# Editing a nanobody against the KfrA DNA-binding domain

An arginine stood out from a helix of the target, meeting both acidic and hydrophobic side chains of the binder. The target was a bacterial KfrA N-terminal DNA-binding domain-containing protein, and the binder was a 121-residue nanobody.

Target sequence: MPNSYADVVERLCGEFDGRVPLSTVTQIVRQCYREASCTDSLANPNPPELEGLARKRLLTLSTSGGKTGSGDDTP

Starting binder: EVQLVESGGGVVQPGGSLRLSCAASGFTFSDYDMYWYRQAAGIERELIASIADFDVKVYVDSVKGRFTISRDNSENTMYLQMNSLRAEDTGLYYCAAISVDSTKLGEPDYWGQGTLVTVSS

Folding the sequences together gives this model.
Amino acid sequence: MPNSYADVVERLCGEFDGRVPLSTVTQIVRQCYREASCTDSLANPNPPELEGLARKRLLTLSTSGGKTGSGDDTP
Amino acid sequence: EVQLVESGGGVVQPGGSLRLSCAASGFTFSDYDMYWYRQAAGIERELIASIADFDVKVYVDSVKGRFTISRDNSENTMYLQMNSLRAEDTGLYYCAAISVDSTKLGEPDYWGQGTLVTVSS
């Protein structure tokens, strides 16, 4: 189980290594953190909850396919 | 208008150390994720380190334990301390910024010009 925001990012970067760039993992985790923080102004999401939210979005991103797109010409 | 200017590159022996700087103007660091990339000859530019909200720092395995990213908000400057340098660390080092609000995942909004690091005996 992750113990901190940094631990969440590190774990997900390793989990999605070769599939999702480090910068994209960082962006997704921040987006999840900010959304949860805005919804609950009294508390930040705990690290395991944040990891779960971010993993869900990263899985969607990595499985959507067809988005490898910039500069991708099949011929 | 945003500018990123790298400095601190040079020639160093294996096992040596260098400290790179990236001076930013035209934005507040809290509005951006900051990154270091490197590019060796004949290889695509690779992301090696990041610093984001709450000074969260992430590194690729090849530099973890040897490189340390940091920033000084009062100077709008990011740093990369590189220790235990190896020949394979030779390359052009770029800083880059991605807006925290960007929907273009993984594509930097701004790049510096690069600073050359050469590790040779």

Residues are numbered sequentially along each chain, not by an antibody scheme. Every structure and binding effect here came from computation, and none from measurement.

That arginine, target Arg30, formed salt bridges with binder Asp33 and Asp53 and lay against Val100, so it met all three binding loops, CDR1, CDR2 and CDR3. Hydrophobic CDR2 residues covered a target patch that included Tyr5, Val9, Leu22 and Tyr33, while CDR3 ran along the helix from Thr24 to Arg34. Each variant was made from, and compared with, the current lead, meaning the best design up to that point.

## F54L

Binder Phe54, in CDR2, rested against target Tyr33 and was changed to leucine. The F54L complex was predicted to bind less tightly than the starting one, which remained the current lead. The variant could not be placed reliably, so its contacts were unknown. Leucine is hydrophobic but lacks a flat ring, which may have suited the neighboring tyrosine better.

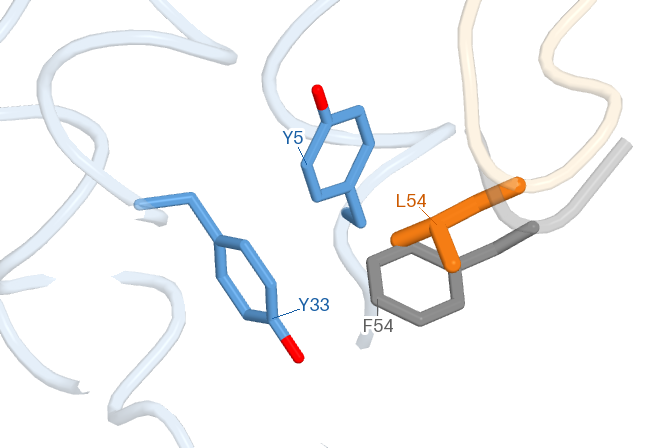
F54L beside target Tyr5 and Tyr33, with the old side chain gray, the new one orange and target residues blue. Throughout, dashed lines are the polar contacts of just the one model drawn; the text follows the consensus of the predictions, so the two can differ.

## D101S

Serine replaced binder Asp101, the CDR3 residue that formed a salt bridge with target Arg34. For D101S, the model expected binding to fall, and the edit was dropped. No dependable structure emerged. A short, uncharged serine probably had little to offer the arginine, in either attraction or contact surface.

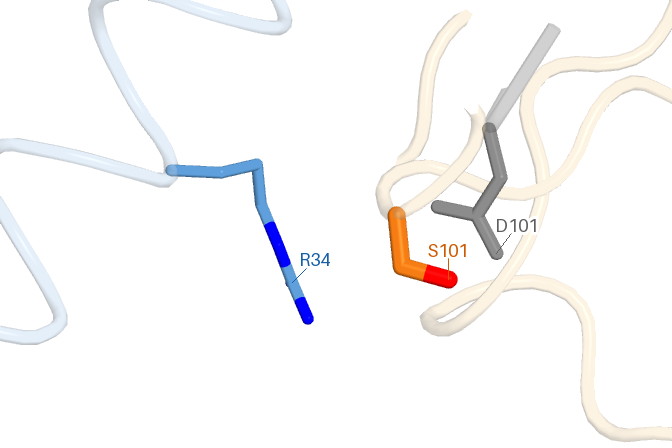
D101S beside target Arg34.

## V100I

Binder Val100, lying against target Arg30, grew by one carbon to isoleucine. Relative to the current lead, V100I made the nanobody a better predicted binder, and it was carried forward. Ile100 kept the Arg30 contact and added a backbone hydrogen bond with target Arg34. Arginine has a hydrocarbon stem beneath its charged tip, and fuller packing there may have settled the loop where that bond could form.

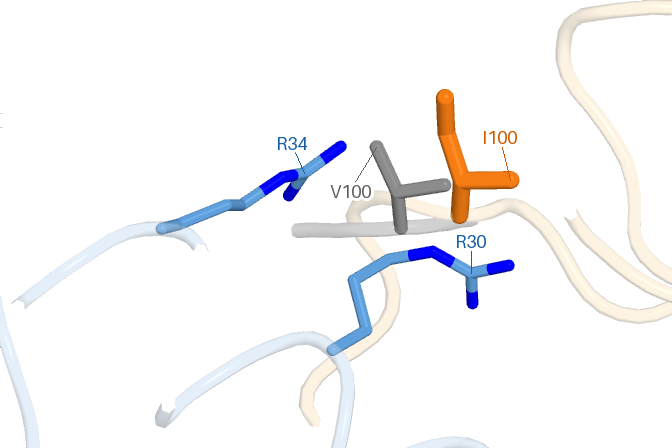
V100I beside target Arg30 and Arg34.

## K57R

Binder Lys57, in CDR2, only grazed target Glu10 and was exchanged for arginine. K57R was computed to be neutral for binding and was not kept. Arg57 stayed just as marginal. Opposite charges do not guarantee a salt bridge, and neither side chain seemed placed to make one.

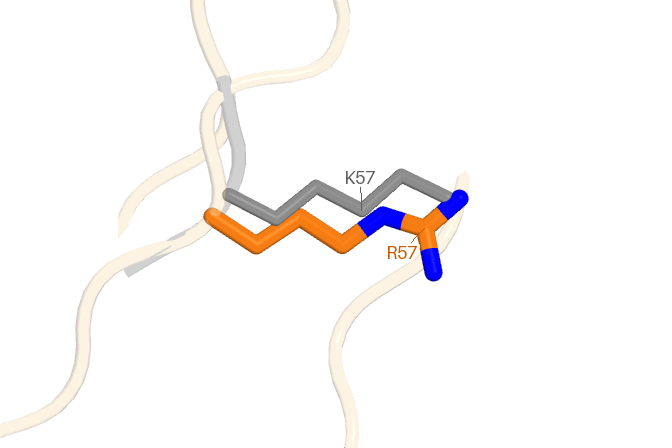
K57R, with no target residue close enough to be drawn.

## D101Y

Binder Asp101, the salt-bridge partner of target Arg34, became tyrosine. The D101Y complex was predicted to bind about as tightly as the current lead, so aspartate stayed. Tyr101 lay against Arg34 in place of the salt bridge. Aromatic rings pair well with arginine's flat, charged group, which suggested that packing could substitute for charge here, whereas serine had supplied neither.

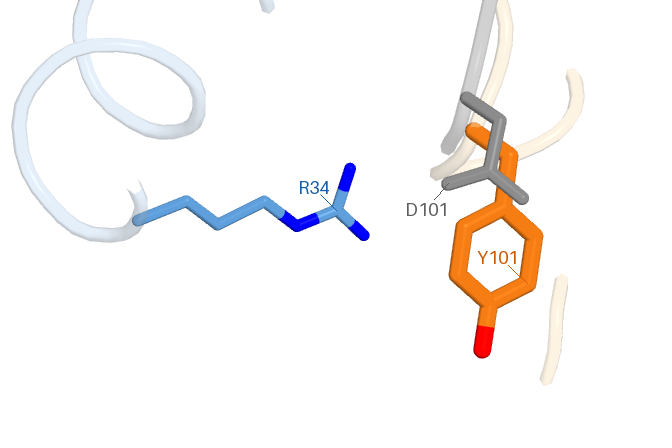
D101Y beside target Arg34.

## D53E

Binder Asp53, in CDR2, formed a salt bridge with target Arg30 and was lengthened to glutamate. The model expected binding to rise, and D53E joined V100I in the current lead. The salt bridge persisted, and binder Val58 gained contact with target Glu10. The extra reach may have let the loop sit more comfortably while still holding the arginine.

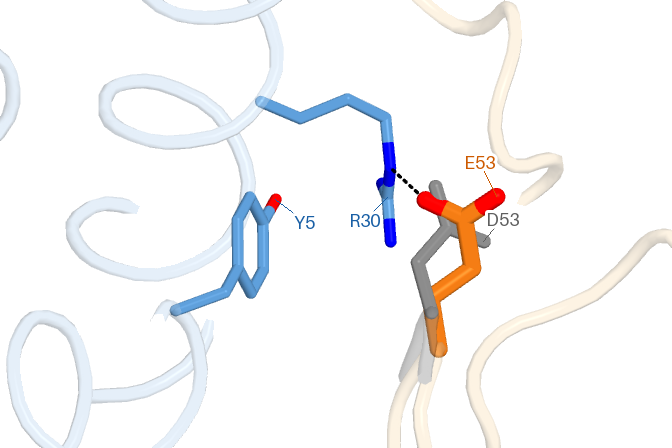
D53E beside target Tyr5 and Arg30.

## S99M

Methionine replaced binder Ser99, a CDR3 residue in faint contact with target Arg30. Relative to the current lead, S99M gave a poorer predicted binder and was discarded. Met99 found no lasting partner on the target, and the backbone hydrogen bond of binder Ile100 switched from target Arg34 to Arg30. The added bulk apparently shifted the loop without supplying a contact of its own.

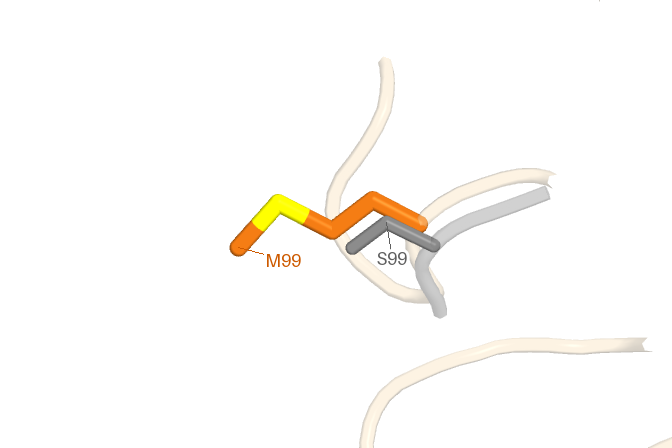
S99M, with no target residue near enough to be shown.

## G106R

Binder Gly106, in CDR3, made a backbone hydrogen bond with target Gln27 and was changed to arginine. G106R was predicted to be strongly unfavorable for binding, so glycine stayed. Arg106 merely brushed Gln27. Binder Lys104 also lost its backbone bond to that residue, and binder Val58 lost contact with target Glu10. Having no side chain probably let glycine bring the loop close to the helix.

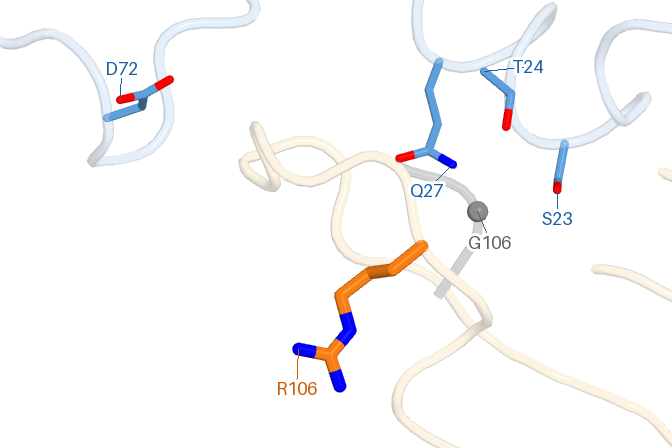
G106R among target Ser23, Thr24, Gln27 and Asp72.

## Y35H/T103I/K104R

This variant combined Y35H in CDR1 with T103I and K104R in CDR3. Beforehand, binder Tyr35 rested on target Ser23, Thr103 had no consistent target contact, and Lys104 made a backbone hydrogen bond with target Gln27. The resulting complex was predicted to bind far more tightly than the current lead, and all three edits were carried forward.

His35 and Arg104 preserved their predecessors' contacts, while Ile103 just reached target Gln31. The clearer gains lay elsewhere: binder Phe54, Val58 and Val60 picked up contacts with target Tyr33, Val9 and Leu22, respectively. The binder may have seated itself better on the hydrophobic patch, but no edit was tried alone, so none could be given the credit.

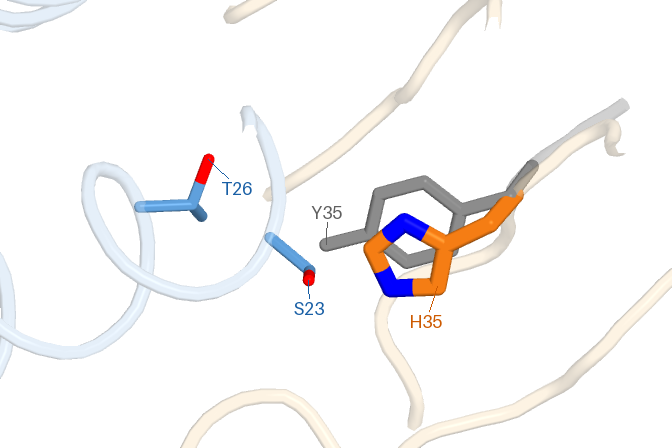
Y35H beside target Ser23 and Thr26.

## Y59F

Binder Tyr59, a CDR2 residue that skimmed target Leu22, lost its hydroxyl to become phenylalanine. For Y59F, the model expected binding to hold, and the current lead was unchanged. Phe59 touched Leu22 just as lightly, suggesting that the hydroxyl had contributed little.

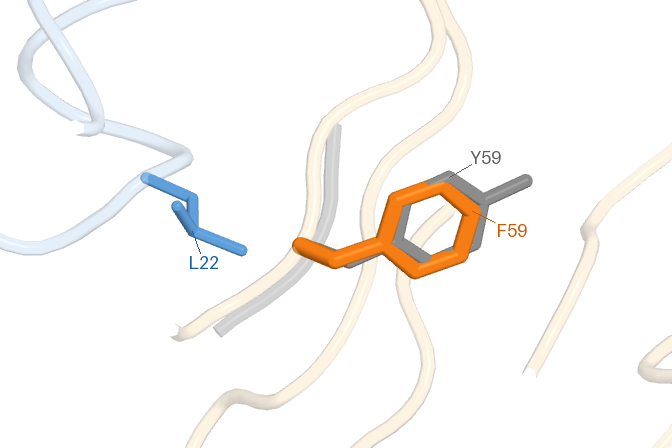
Y59F beside target Leu22.

## F54G/V56E/K57T

F54G, V56E and K57T were made together in CDR2. Binder Phe54 had lain against target Tyr5 and Tyr33, Val56 against Tyr5, Ala6 and Val9, and Lys57 at the fringe of Glu10. Relative to the current lead, the edits made a far poorer predicted binder and were dropped. No trustworthy placement was found. Removing a ring and putting a charge on a hydrophobic patch were both plausible causes, though their effects could not be separated.

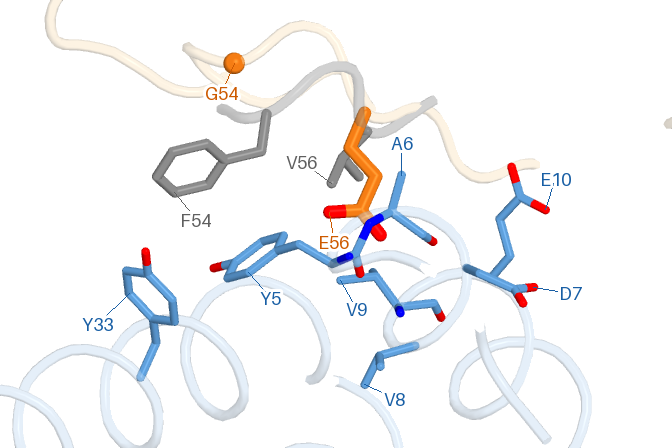
V56E and F54G, with the variant laid onto the earlier design's pose, near target residues including Tyr5, Ala6, Val9 and Tyr33.

## S102G

Binder Ser102, in CDR3, made only glancing contact with target Gln27 and was trimmed to glycine. S102G was computed to be highly unfavorable and was not kept. Gly102 lightly touched target Gln27 and Gln31, but contacts changed well beyond it. Binder Asp31 and Asp33 gained hydrogen bonds with target Arg30 and Thr26, respectively, and binder Glu53 met target Tyr5. Meanwhile, binder Val58 left target Val9 and Glu10, and Ile100 lost its backbone bond with target Arg34. A more flexible loop may have let the binder slip into a poorer position, despite the new bonds.

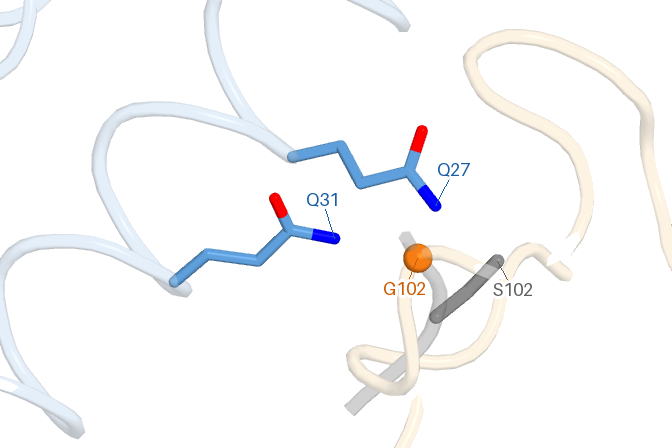
S102G beside target Gln27 and Gln31, with the old binder laid onto the new pose.

## S102Y

The same binder serine, at the edge of target Gln27, was next enlarged to tyrosine. The S102Y complex was predicted to bind far less tightly than the current lead, and serine stayed. The modelled arrangement was too uncertain to interpret. Since both shrinking and enlarging this residue were costly, serine probably helped to shape the loop.

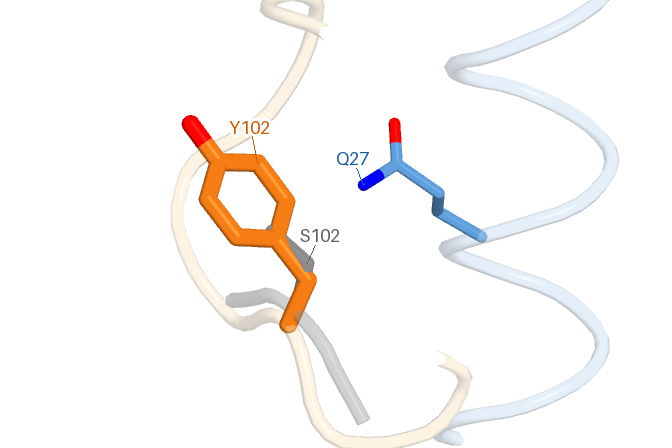
S102Y beside target Gln27.

## I98Y

Tyrosine replaced binder Ile98, a CDR3 residue just within reach of target Ser23 and Gln27. For I98Y, the model expected binding to fall sharply, and the edit was discarded. There were no reliable contacts to explain the result, although the larger ring might have crowded the base of the loop.

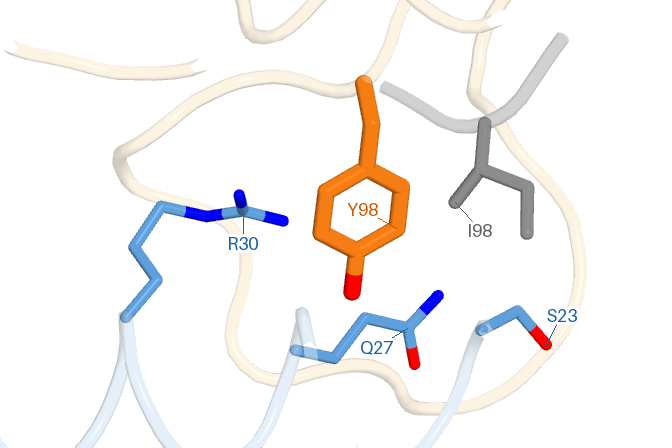
I98Y beside target Ser23, Gln27 and Arg30.

## I100A

Binder Ile100, which lay along target Arg30 and made a backbone hydrogen bond with Arg34, was cut back to alanine. Relative to the current lead, I100A made a much poorer predicted binder, so isoleucine stayed. Ala100 touched both arginines, and its backbone bond moved to target Gln31. Binder Asp33 gained a hydrogen bond with target Thr26, and Glu53 settled against target Tyr5 and Arg30. However, binder Val58 lost target Val9 and Glu10, and Val60 lost target Leu22. As with S102G, gains near Arg30 came with losses on the hydrophobic patch. Isoleucine's bulk may have held the binder at an angle that served both regions.

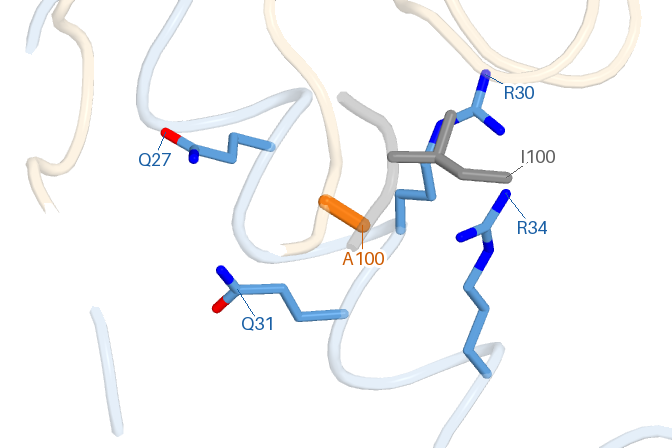
I100A among target Gln27, Arg30, Gln31 and Arg34, with the old binder laid onto the new pose.

## D101E

Binder Asp101, still paired with target Arg34, was lengthened to glutamate. D101E was predicted to be neutral for binding and was not adopted. Glu101 kept the salt bridge, presumably because the flexible arginine could accommodate either length. The same substitution had helped at binder position 53, so its value depended on the surroundings.

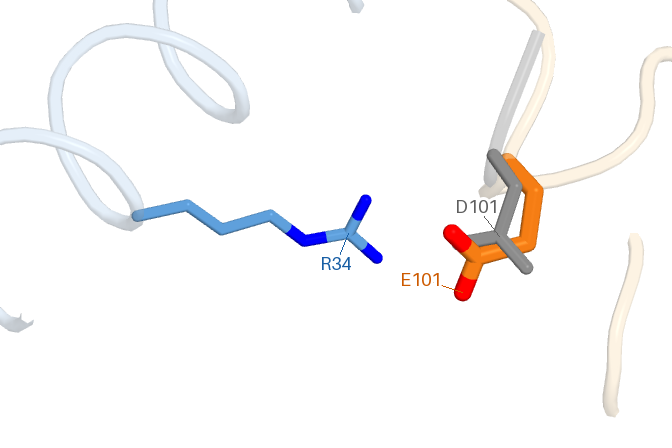
D101E beside target Arg34.

## D33P/E53P/R104L

D33P, E53P and R104L altered one residue in each binding loop. Binder Asp33 and Glu53 had formed salt bridges with target Arg30, and Arg104 a backbone hydrogen bond with target Gln27. The complex was predicted to bind far less tightly than the current lead, and the edits were dropped. The variant had no well-defined position on the target. The prolines removed Arg30's acidic partners and may also have distorted the loops, while the part played by R104L remained unknown.

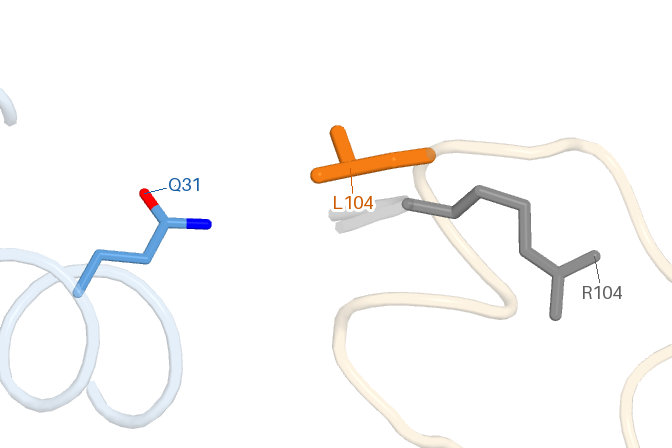
R104L beside target Gln31, with the variant laid onto the earlier design's pose.

## D33S/F54S/G106L

This variant combined D33S, F54S and G106L. Binder Asp33 had paired with target Arg30, Phe54 had rested against target Tyr5 and Tyr33, and Gly106 had made a backbone hydrogen bond with target Gln27. The model expected binding to fall steeply, and the current lead stood. No credible bound structure resulted. The lost charge, the lost ring and the added bulk near the helix could each have contributed.

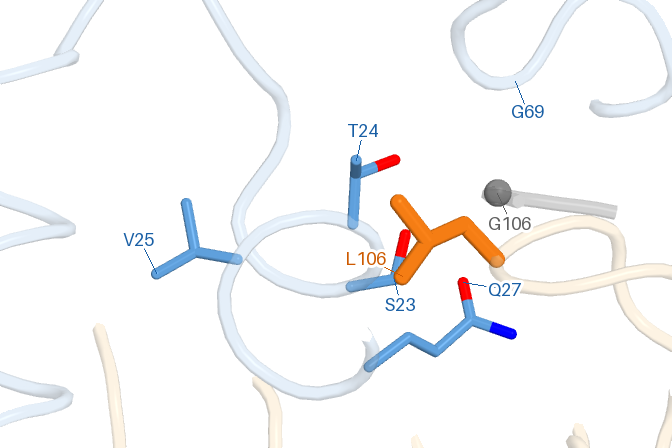
G106L near target residues including Ser23, Thr24 and Gln27, with the variant laid onto the earlier design's pose.

## Y35H/D53E/V100I/T103I/K104R

The best design overall carried these five edits. It was predicted to bind far better than the starting nanobody, and its interface was modelled with confidence.

Final binder: EVQLVESGGGVVQPGGSLRLSCAASGFTFSDYDMHWYRQAAGIERELIASIAEFDVKVYVDSVKGRFTISRDNSENTMYLQMNSLRAEDTGLYYCAAISIDSIRLGEPDYWGQGTLVTVSS

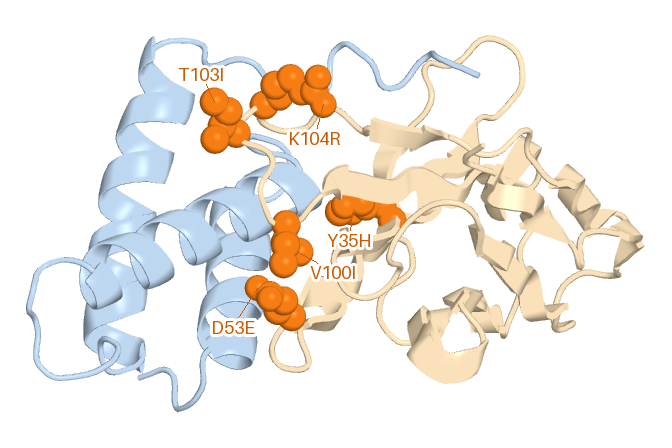
The whole final complex, with the target pale blue, the binder pale orange and the side chains that differ from the start as orange spheres.

## What this target wants from a binder

Around target Arg30, the predictions favored acids at binder positions 33 and 53, with glutamate preferred at 53, and isoleucine over smaller side chains at 100. Target Arg34 accepted either an acid or a tyrosine at binder position 101.

On the hydrophobic patch, the favored design used binder Leu47, Phe54, Val56, Val58 and Val60. Its Leu105 nestled among target Thr24, Gln27, Ile28 and Leu61, flanked by backbone hydrogen bonds from binder positions 104 and 106 to Gln27. Binder His35, Ile103 and Arg104 were supported only as a set, and conservative edits at 57 and 59 made little difference. Binder Asp61 remained near the like charge of target Asp17, a possible repulsion that no variant tested.

The predictions argued against adding bulk at binder positions 98, 99 or 106, exchanging Ser102 for glycine or tyrosine, putting serine at 101, or giving up the ring at 54. Above all, they favored a binder that engaged the arginines while keeping CDR3 close to the helix and the hydrophobic patch covered.